Student: Which surface of the target does this binder cover?

Tutor: The target is an SCP2 domain-containing protein from Saccharomycetales. The binder, an 88-residue helical minibinder, covers a mostly helical face and a neighbouring strand, where a hydrophobic patch is bordered by polar and charged side chains. Every structure and binding outcome here comes from computation rather than experiment.

Student: The target sequence is: MSFKSEPLLQGIADTLSKNEALKERTLQKTRAIFVFNVKNKEGKAKAWALDLKKAGTLTELKSTEELEELKPDATITIKDGDLRSLIRGKSNPQKLFMSGKLKIKGNVAKAASIETVLKSTRPAKSKL

The starting binder is: SVDARRVRAIRREMVRLLDKYGVDWLEFLERAPEGLRAEIQRVNIRLMRQLQEMFQKLDNGEPIPEELYRRIMRTFREWAALMKEVLG

Computed backbone of the complex, before any changes:
């Protein structure tokens, strides 16, 4: 696939759908809609909305109008490889942000909660 | 305005400190003395906001004001001192 992070992003939503207690805690603590703007090695871009305010779901965004109507709390711009490493626990999100590899528009305090979400939704027998 | 060399230098130093301590940020906060946790979080969020402003200007091709750079350096030094205090 041209976006190696896509199945990993979907895995976050799948984990929440299978664990109601975790989903409820995550929604309550996070209360944010995040958009991930992801660029791959080939220069192609895709965007996904991770709704951690109401639904606990992942949705691919196909247009700029969808993004504007969504009004996300934070928009994260990152390369596919860095996002894959981040979700797998191989990269430090604080380091990615401080180096400029993870860029944030919007609410920085809400965006900081992403690490908690990634940690709590990572597979139990992760090879991270 | 602040030139690209100075921006690269602060980025490298931030990354170097995170690499030196090799610590998951959430684990770092949990291990910190309770009396320091609120201060660490406040300083971290302030640094993130200041960096966000600088990165937005870089992305837009805008110059980085010297005053913004000085604020970032002050906050970064405070951030680094807190990390050193907790992790030694």
């Amino acid at each position: 696939m041209s976006f190696k992070s896509e199945p990993l992003l979907q895995g976050i939503a799948d984990t929440l759908s299978k664990n109601e207690a975790l989903k409820e805690r995550t929604l309550q603590k996070t209360r944010a809609i995040f958009v991930f703007n992801v660029k791959n090695k080939e220069g192609k871009a895709k965007a996904w909305a991770l709704d951690l305010k109401k639904a606990g779901t992942l949705t691919e965004l196909k247009s700029t109008e969808e993004l504007e109507e969504l009004k996300p709390d934070a928009t994260i711009t990152i390369k596919d490889g860095d996002l894959r490493s981040l979700i797998r626990g191989k990269s430090n999100p604080q380091k990615l942000f401080m180096s400029g590899k993870l860029k944030i528009k919007g609410n920085v305090a809400k965006a900081a909660s992403i690490e908690t979400v990634l940690k709590s939704t990572r597979p139990a027998k992760s090879k991270l | 305005s602040v030139d690209a060399r100075r921006v690269r230098a602060i980025r490298r130093e931030m990354v170097r400190l995170l690499d030196k301590y090799g610590v998951d940020w959430l684990e770092f906060l949990e291990r910190a003395p309770e009396g320091l946790r609120a201060e660490i979080q406040r300083v971290n969020i302030r640094l993130m906001r200041q960096l966000q402003e600088m990165f937005q200007k870089l992305d837009n091709g805008e110059p980085i004001p010297e005053e913004l750079y000085r604020r970032i350096m002050r906050t970064f030094r405070e951030w680094a001192a807190l990390m050193k205090e907790v992790l030694g």

How do they meet?

Tutor: Binder helices 1 and 3 cover target F97, M98 and V108, while the loop leading into helix 2 lies near target E115 and K119. Every residue we discuss above number 88 is the target's, and the rest are the binder's. Each mutant is compared with the parent, the best design so far.

Student: What does Q52Y do?

Tutor: It is predicted to be deleterious. On helix 3, Q52 hydrogen-bonds to the backbone of target I104 and G106. Tyrosine rests against I104, K105 and V108 but makes neither bond, and its packing apparently does not compensate.

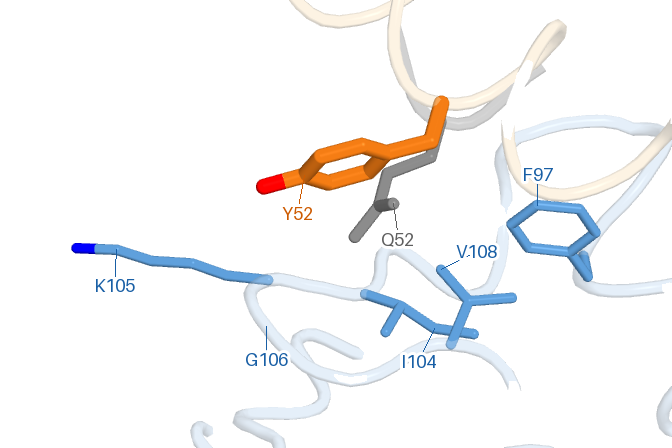
Q52Y near target I104, K105, G106 and V108, with the old side chain gray, the new one orange and target residues blue. The close-ups each come from a single predicted structure, whose polar contacts are dashed; the discussion ignores those that don't recur across predictions.

Student: And M48F, on the same helix?

Tutor: The prediction is strongly deleterious. Methionine lies against target F97 and V108. The mutant cannot be placed reliably, so its contacts are unknown, though a rigid ring may fit poorly where a flexible chain sits.

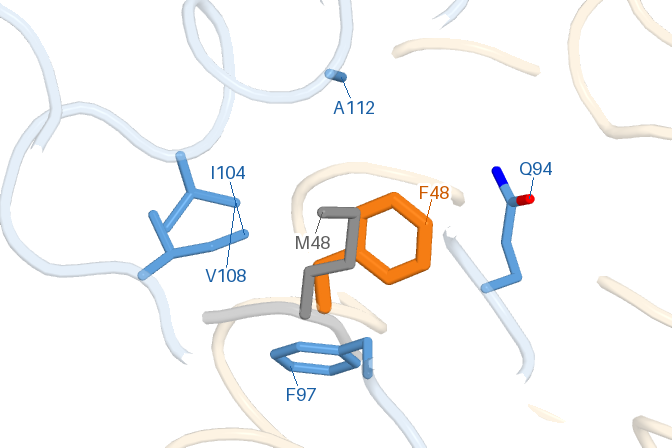
M48F with target F97, V108 and A112.

Student: How does L18I fare?

Tutor: It is predicted to be neutral, so leucine stays. Both side chains reach from helix 1 to target Q94 and K95, suggesting that a similarly sized aliphatic group serves despite different branching.

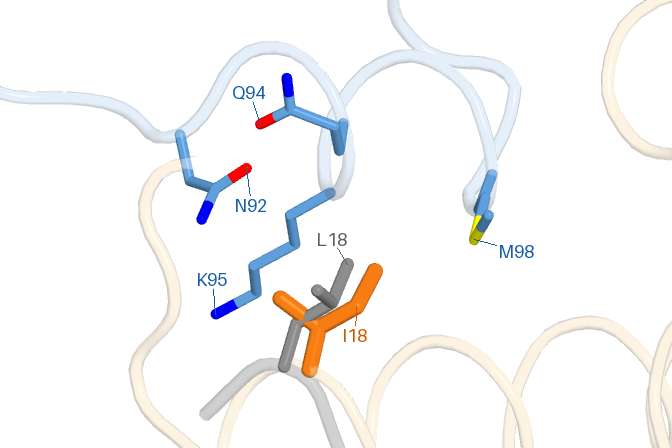
L18I beside target Q94, K95 and M98.

Student: What about L26I/Q52E?

Tutor: Together they are predicted to be deleterious. On helix 2, isoleucine keeps leucine's contacts with target E115 and T116 and adds K119. Glutamate at 52 still touches target I104 but loses V108 and both backbone hydrogen bonds. Lacking glutamine's amide donor, it is a plausible cause, although this pair cannot separate the substitutions.

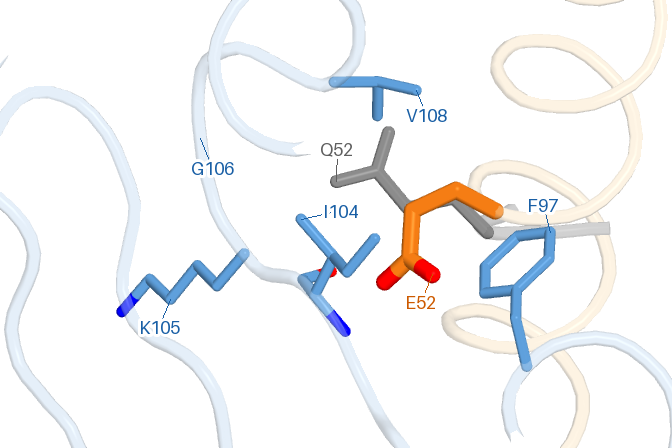
Q52E near target I104, G106 and V108.

Student: And L26E/D59E?

Tutor: This mutant is predicted to be neutral and is not kept. E26 exchanges leucine's packing for a hydrogen bond to target T116 and a salt bridge with K119. On helix 3, E59 loses aspartate's salt bridge and only grazes target K103. A gain and a loss may cancel, or both may matter little.

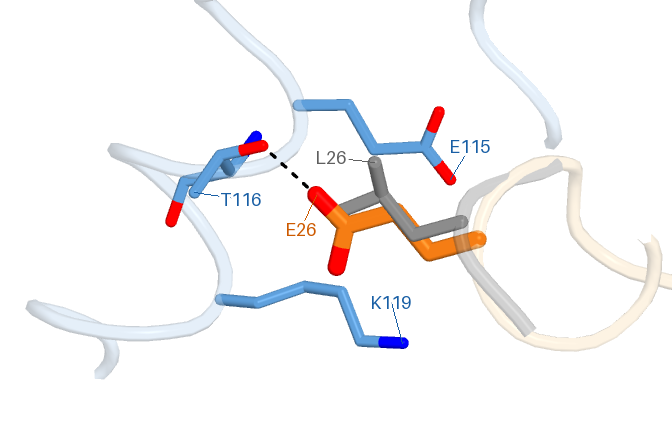
L26E with target E115, T116 and K119.

Student: What happens with V15H?

Tutor: A strongly deleterious effect is predicted. Valine on helix 1 sits against target K95 and S99, whereas histidine hardly reaches K95. Binder W79 also loses its contact with target M98. The larger, more polar ring seems unable to reproduce valine's close fit.

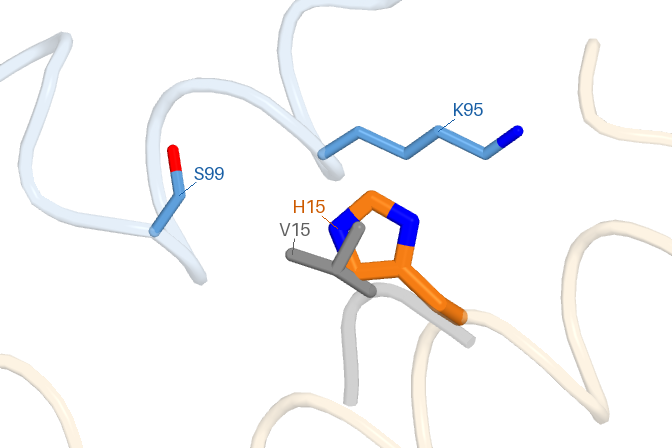
V15H beside target K95 and S99.

Student: What does L18D give?

Tutor: It is predicted to be strongly deleterious. Aspartate forms a salt bridge with target K95 but gives up Q94, and the binder shifts. New contacts appear, including ones to target G89 and K90, while binder V15 loses its packing and D19 loses its own bridge to K95. A new charge pair seems a poor exchange for leucine's nonpolar surface.

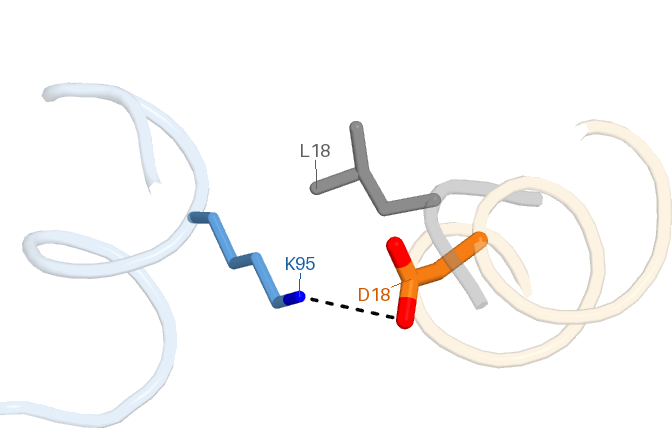
L18D near target K95, with the old binder superimposed on the new pose.

Student: And M48R?

Tutor: This too is strongly deleterious in the predictions. Arginine retains contact with target F97 and V108 and adds a hydrogen bond to Q94, so the contacts alone do not explain it. One likely cost is burying a charge against a hydrophobic patch.

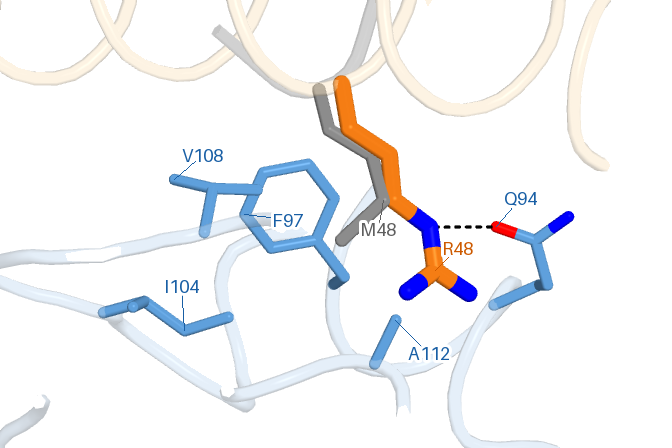
M48R among target Q94, F97 and V108.

Student: How about D24T?

Tutor: It is predicted to be beneficial and becomes the parent. This loop aspartate forms a salt bridge with target K119 but also sits near the negative E115. Threonine gives up the bridge and hydrogen-bonds to E115. Turning repulsion into a polar contact probably outweighs the loss.

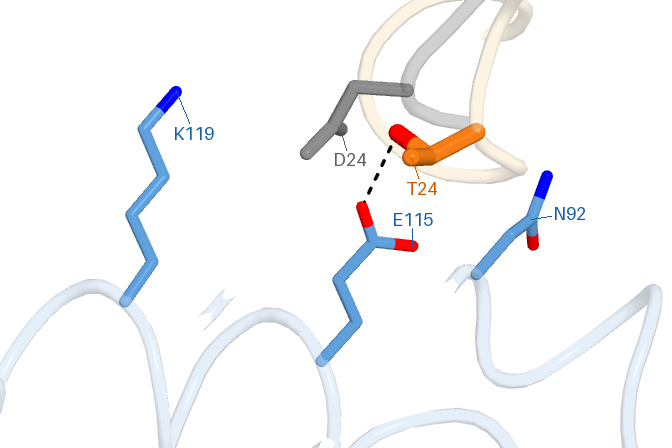
D24T with target N92, E115 and K119.

Student: What does I10L/W79Y do on that parent?

Tutor: The pair is predicted to be beneficial, and both substitutions carry forward. Position 10, on helix 1, has no lasting target contact with either residue. On helix 4, tryptophan's packing against target M98 gives way to a tyrosine hydrogen bond to Q94, and binder R11 gains one to the backbone of target S99. The hydroxyl suits Q94's amide, but neither substitution can take sole credit.

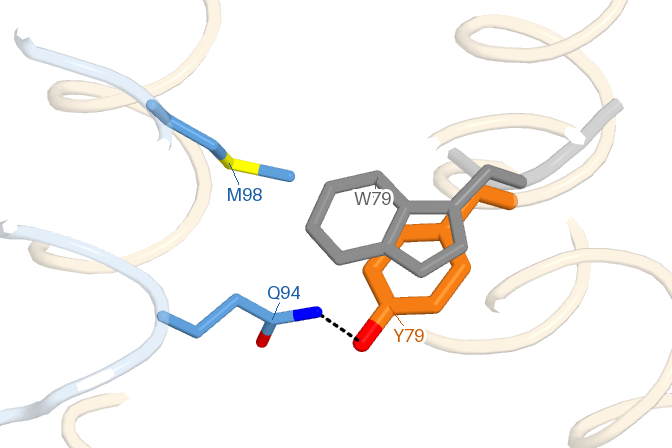
W79Y beside target Q94 and M98.

Student: And M14W/R49I?

Tutor: That combination is predicted to be strongly deleterious. Position 14 on helix 1 still meets target M98, and position 49 on helix 3 still meets V108. Binder F55 gains contact with M98, but V15 loses target K95 and Q52 loses its bond to G106. The altered shapes may unsettle their neighbours, with either substitution possibly responsible.

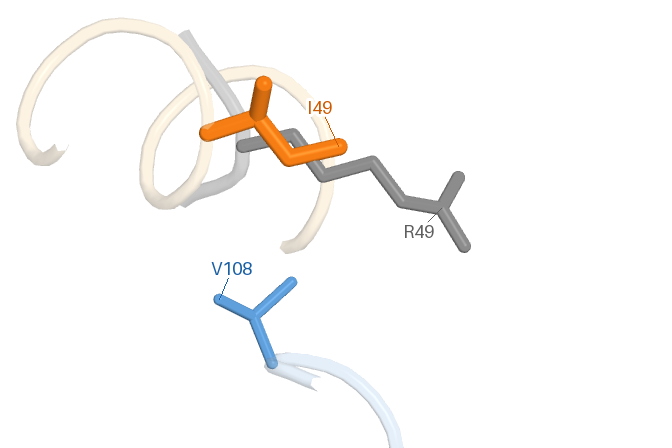
R49I next to target V108.

Student: What about D19W/N44T?

Tutor: Again the prediction is strongly deleterious. Tryptophan on helix 1 merely brushes target K95, where aspartate makes a salt bridge. Threonine on helix 3 loses asparagine's hydrogen bond to target Q94. Binder R11 also loses its bond to S99, and new packing of F55 against target M98 apparently cannot offset these polar losses.

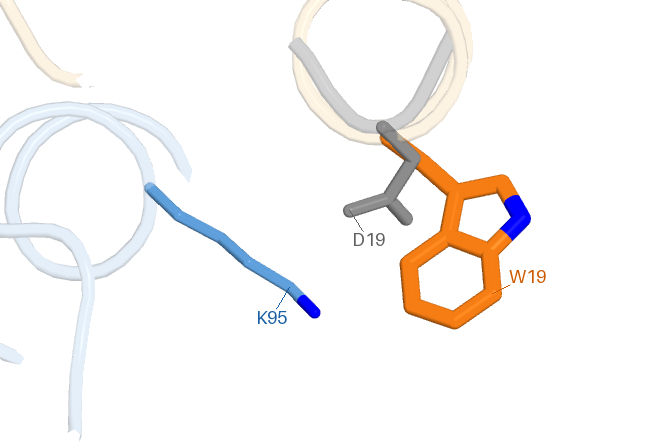
D19W next to target K95.

Student: How does M14Y/Q52L compare?

Tutor: It is predicted to be neutral, leaving the parent unchanged. Leucine trades glutamine's backbone bonds for packing against target F97 and I104. Tyrosine keeps target M98 and bonds to Q94, while binder N44 loses its Q94 bond and R11 switches its bond from target S99 to M98. Q52's bonds are therefore replaceable in this combination, perhaps through compensation.

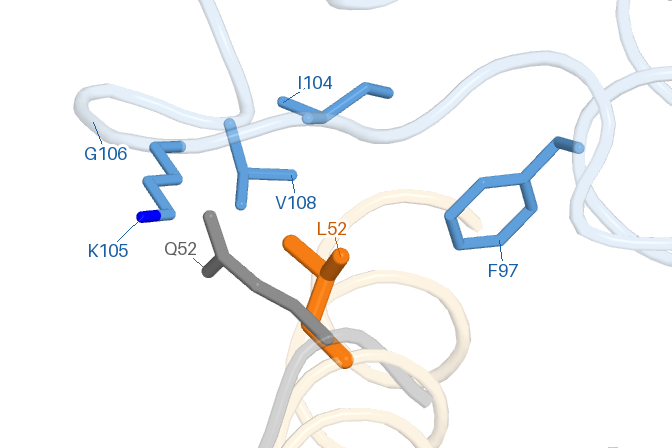
Q52L near target F97, I104 and G106.

Student: What does L26I do alone?

Tutor: A neutral result is predicted, and leucine remains. Both residues touch target E115 and hydrogen-bond to it through their backbone, which needs no particular side chain. This points toward Q52E as the problem in L26I/Q52E, although the parent differs.

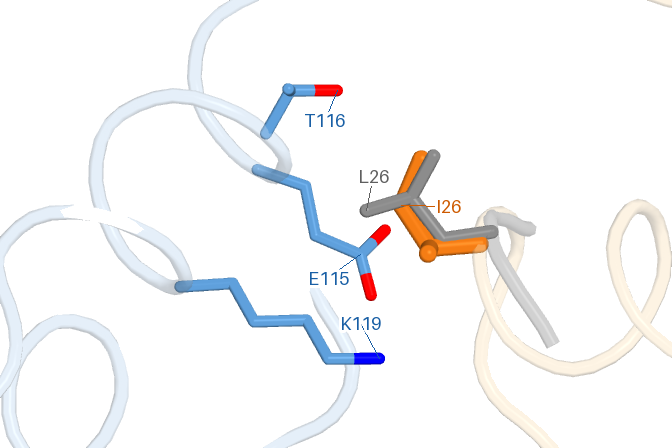
L26I with target E115, T116 and K119.

Student: And its neighbour, W25F?

Tutor: That substitution is predicted to be beneficial and joins the parent. Tryptophan on helix 2 makes only glancing contact with target Q94, A112 and E115, and phenylalanine just skims Q94 and E115. The smaller ring may be easier to accommodate, but the contacts offer no clear explanation.

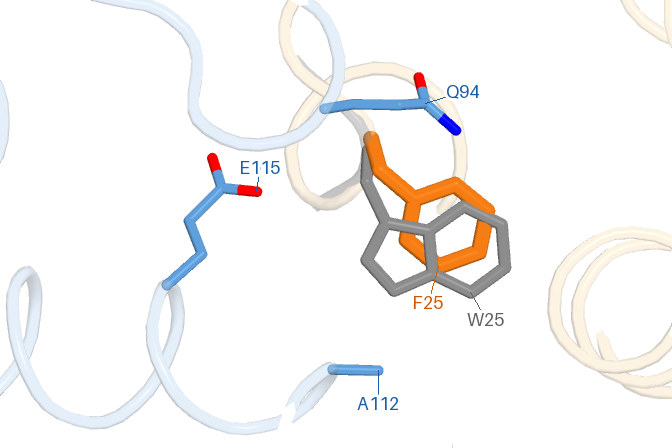
W25F near target Q94, A112 and E115.

Student: What happens with N44F?

Tutor: It is predicted to be neutral and is not carried forward. Phenylalanine leans against target Q94 instead of hydrogen-bonding to it. Binder T24 and F25 gain contacts with target P93 and Q94 respectively, while Y79 loses its Q94 bond and M48 loses target A112. These changes seem to balance.

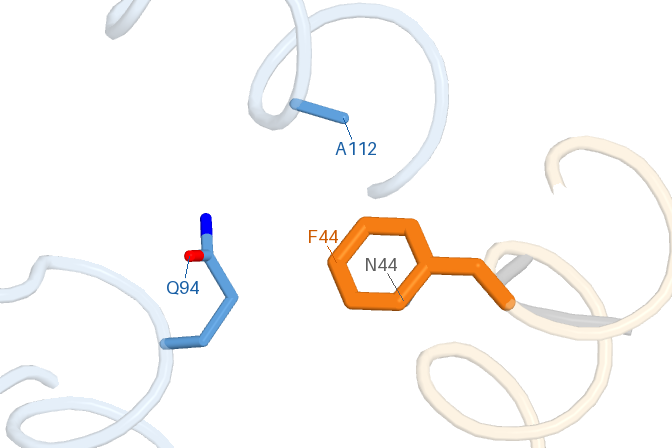
N44F beside target Q94 and A112.

Student: And T24K/Y79L?

Tutor: The predicted effect is strongly deleterious. Lysine loses threonine's contacts with target N92 and E115, bonding instead to the backbone of G89 and approaching the like charge of R122. Leucine has no hydroxyl for target Q94 and scarcely meets M98, and binder R11 loses its S99 bond. Either substitution could contribute.

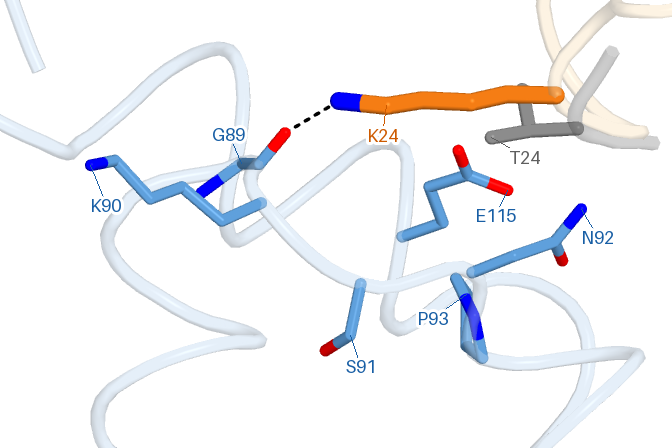
T24K with target G89, N92 and E115.

Student: What about L18Y?

Tutor: It is predicted to be deleterious. Tyrosine touches target Q94, K95 and M98, as leucine does in this parent. Binder F25 gains packing against Q94, but the hydrogen bonds from R11 to target S99 and from Y79 to Q94 disappear. Taken with isoleucine and aspartate, this suggests a preference for a medium aliphatic side chain.

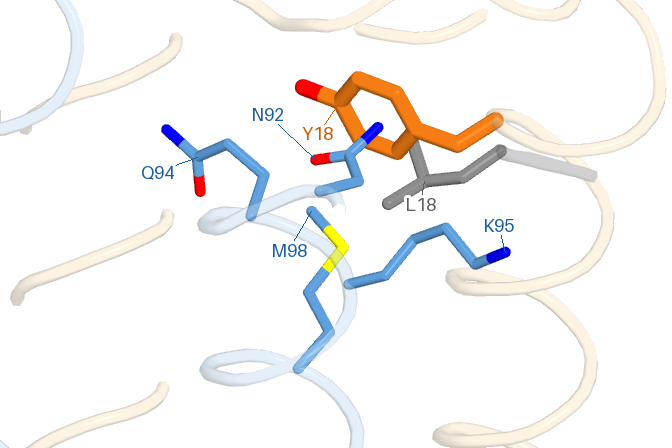
L18Y among target Q94, K95 and M98.

Student: Which design ranks best overall?

Tutor: The one carrying I10L/D24T/W25F/W79Y. Together these are predicted to be strongly beneficial relative to the start, and the interface is modelled with confidence.

Its sequence is: SVDARRVRALRREMVRLLDKYGVTFLEFLERAPEGLRAEIQRVNIRLMRQLQEMFQKLDNGEPIPEELYRRIMRTFREYAALMKEVLG

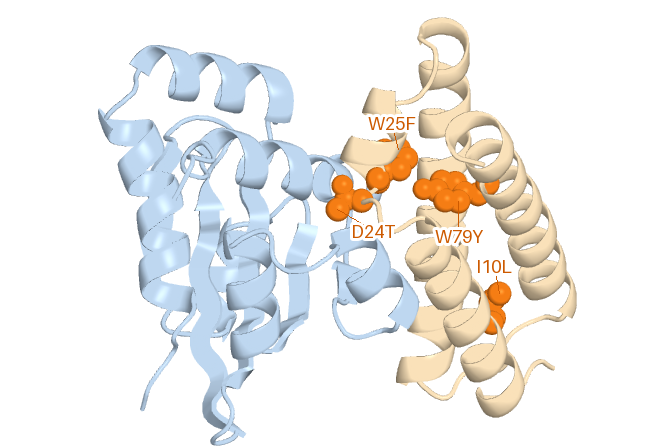
The whole final complex, with the target pale blue, the binder pale orange and side chains that differ from the start as orange spheres.

Student: So what does this target want from a binder?

Tutor: The predictions favor nonpolar cover over target F97, M98 and V108, supplied by binder M14, M48, L51 and F55, with methionine preferred to phenylalanine or arginine at 48. Beside target K95, they favor compact valine at 15 and leucine or isoleucine at 18.

Around that core, they favor matched polar partners: threonine at 24 for target E115, D19 for K95, Y79 and N44 for Q94, and Q52 for the backbone of I104 and G106. The evidence at 19 and 79 comes from paired substitutions, and packing can stand in at 44 or, alongside M14Y, at 52. Phenylalanine is preferred to tryptophan at 25, while 26 appears tolerant.

They disfavor charge at 18 or 48, the rings tried at 15, 18, 48 and 52, and probably a like charge facing the loop at 24. An added salt bridge or hydrogen bond is no assurance of better predicted binding if it disturbs the surrounding fit.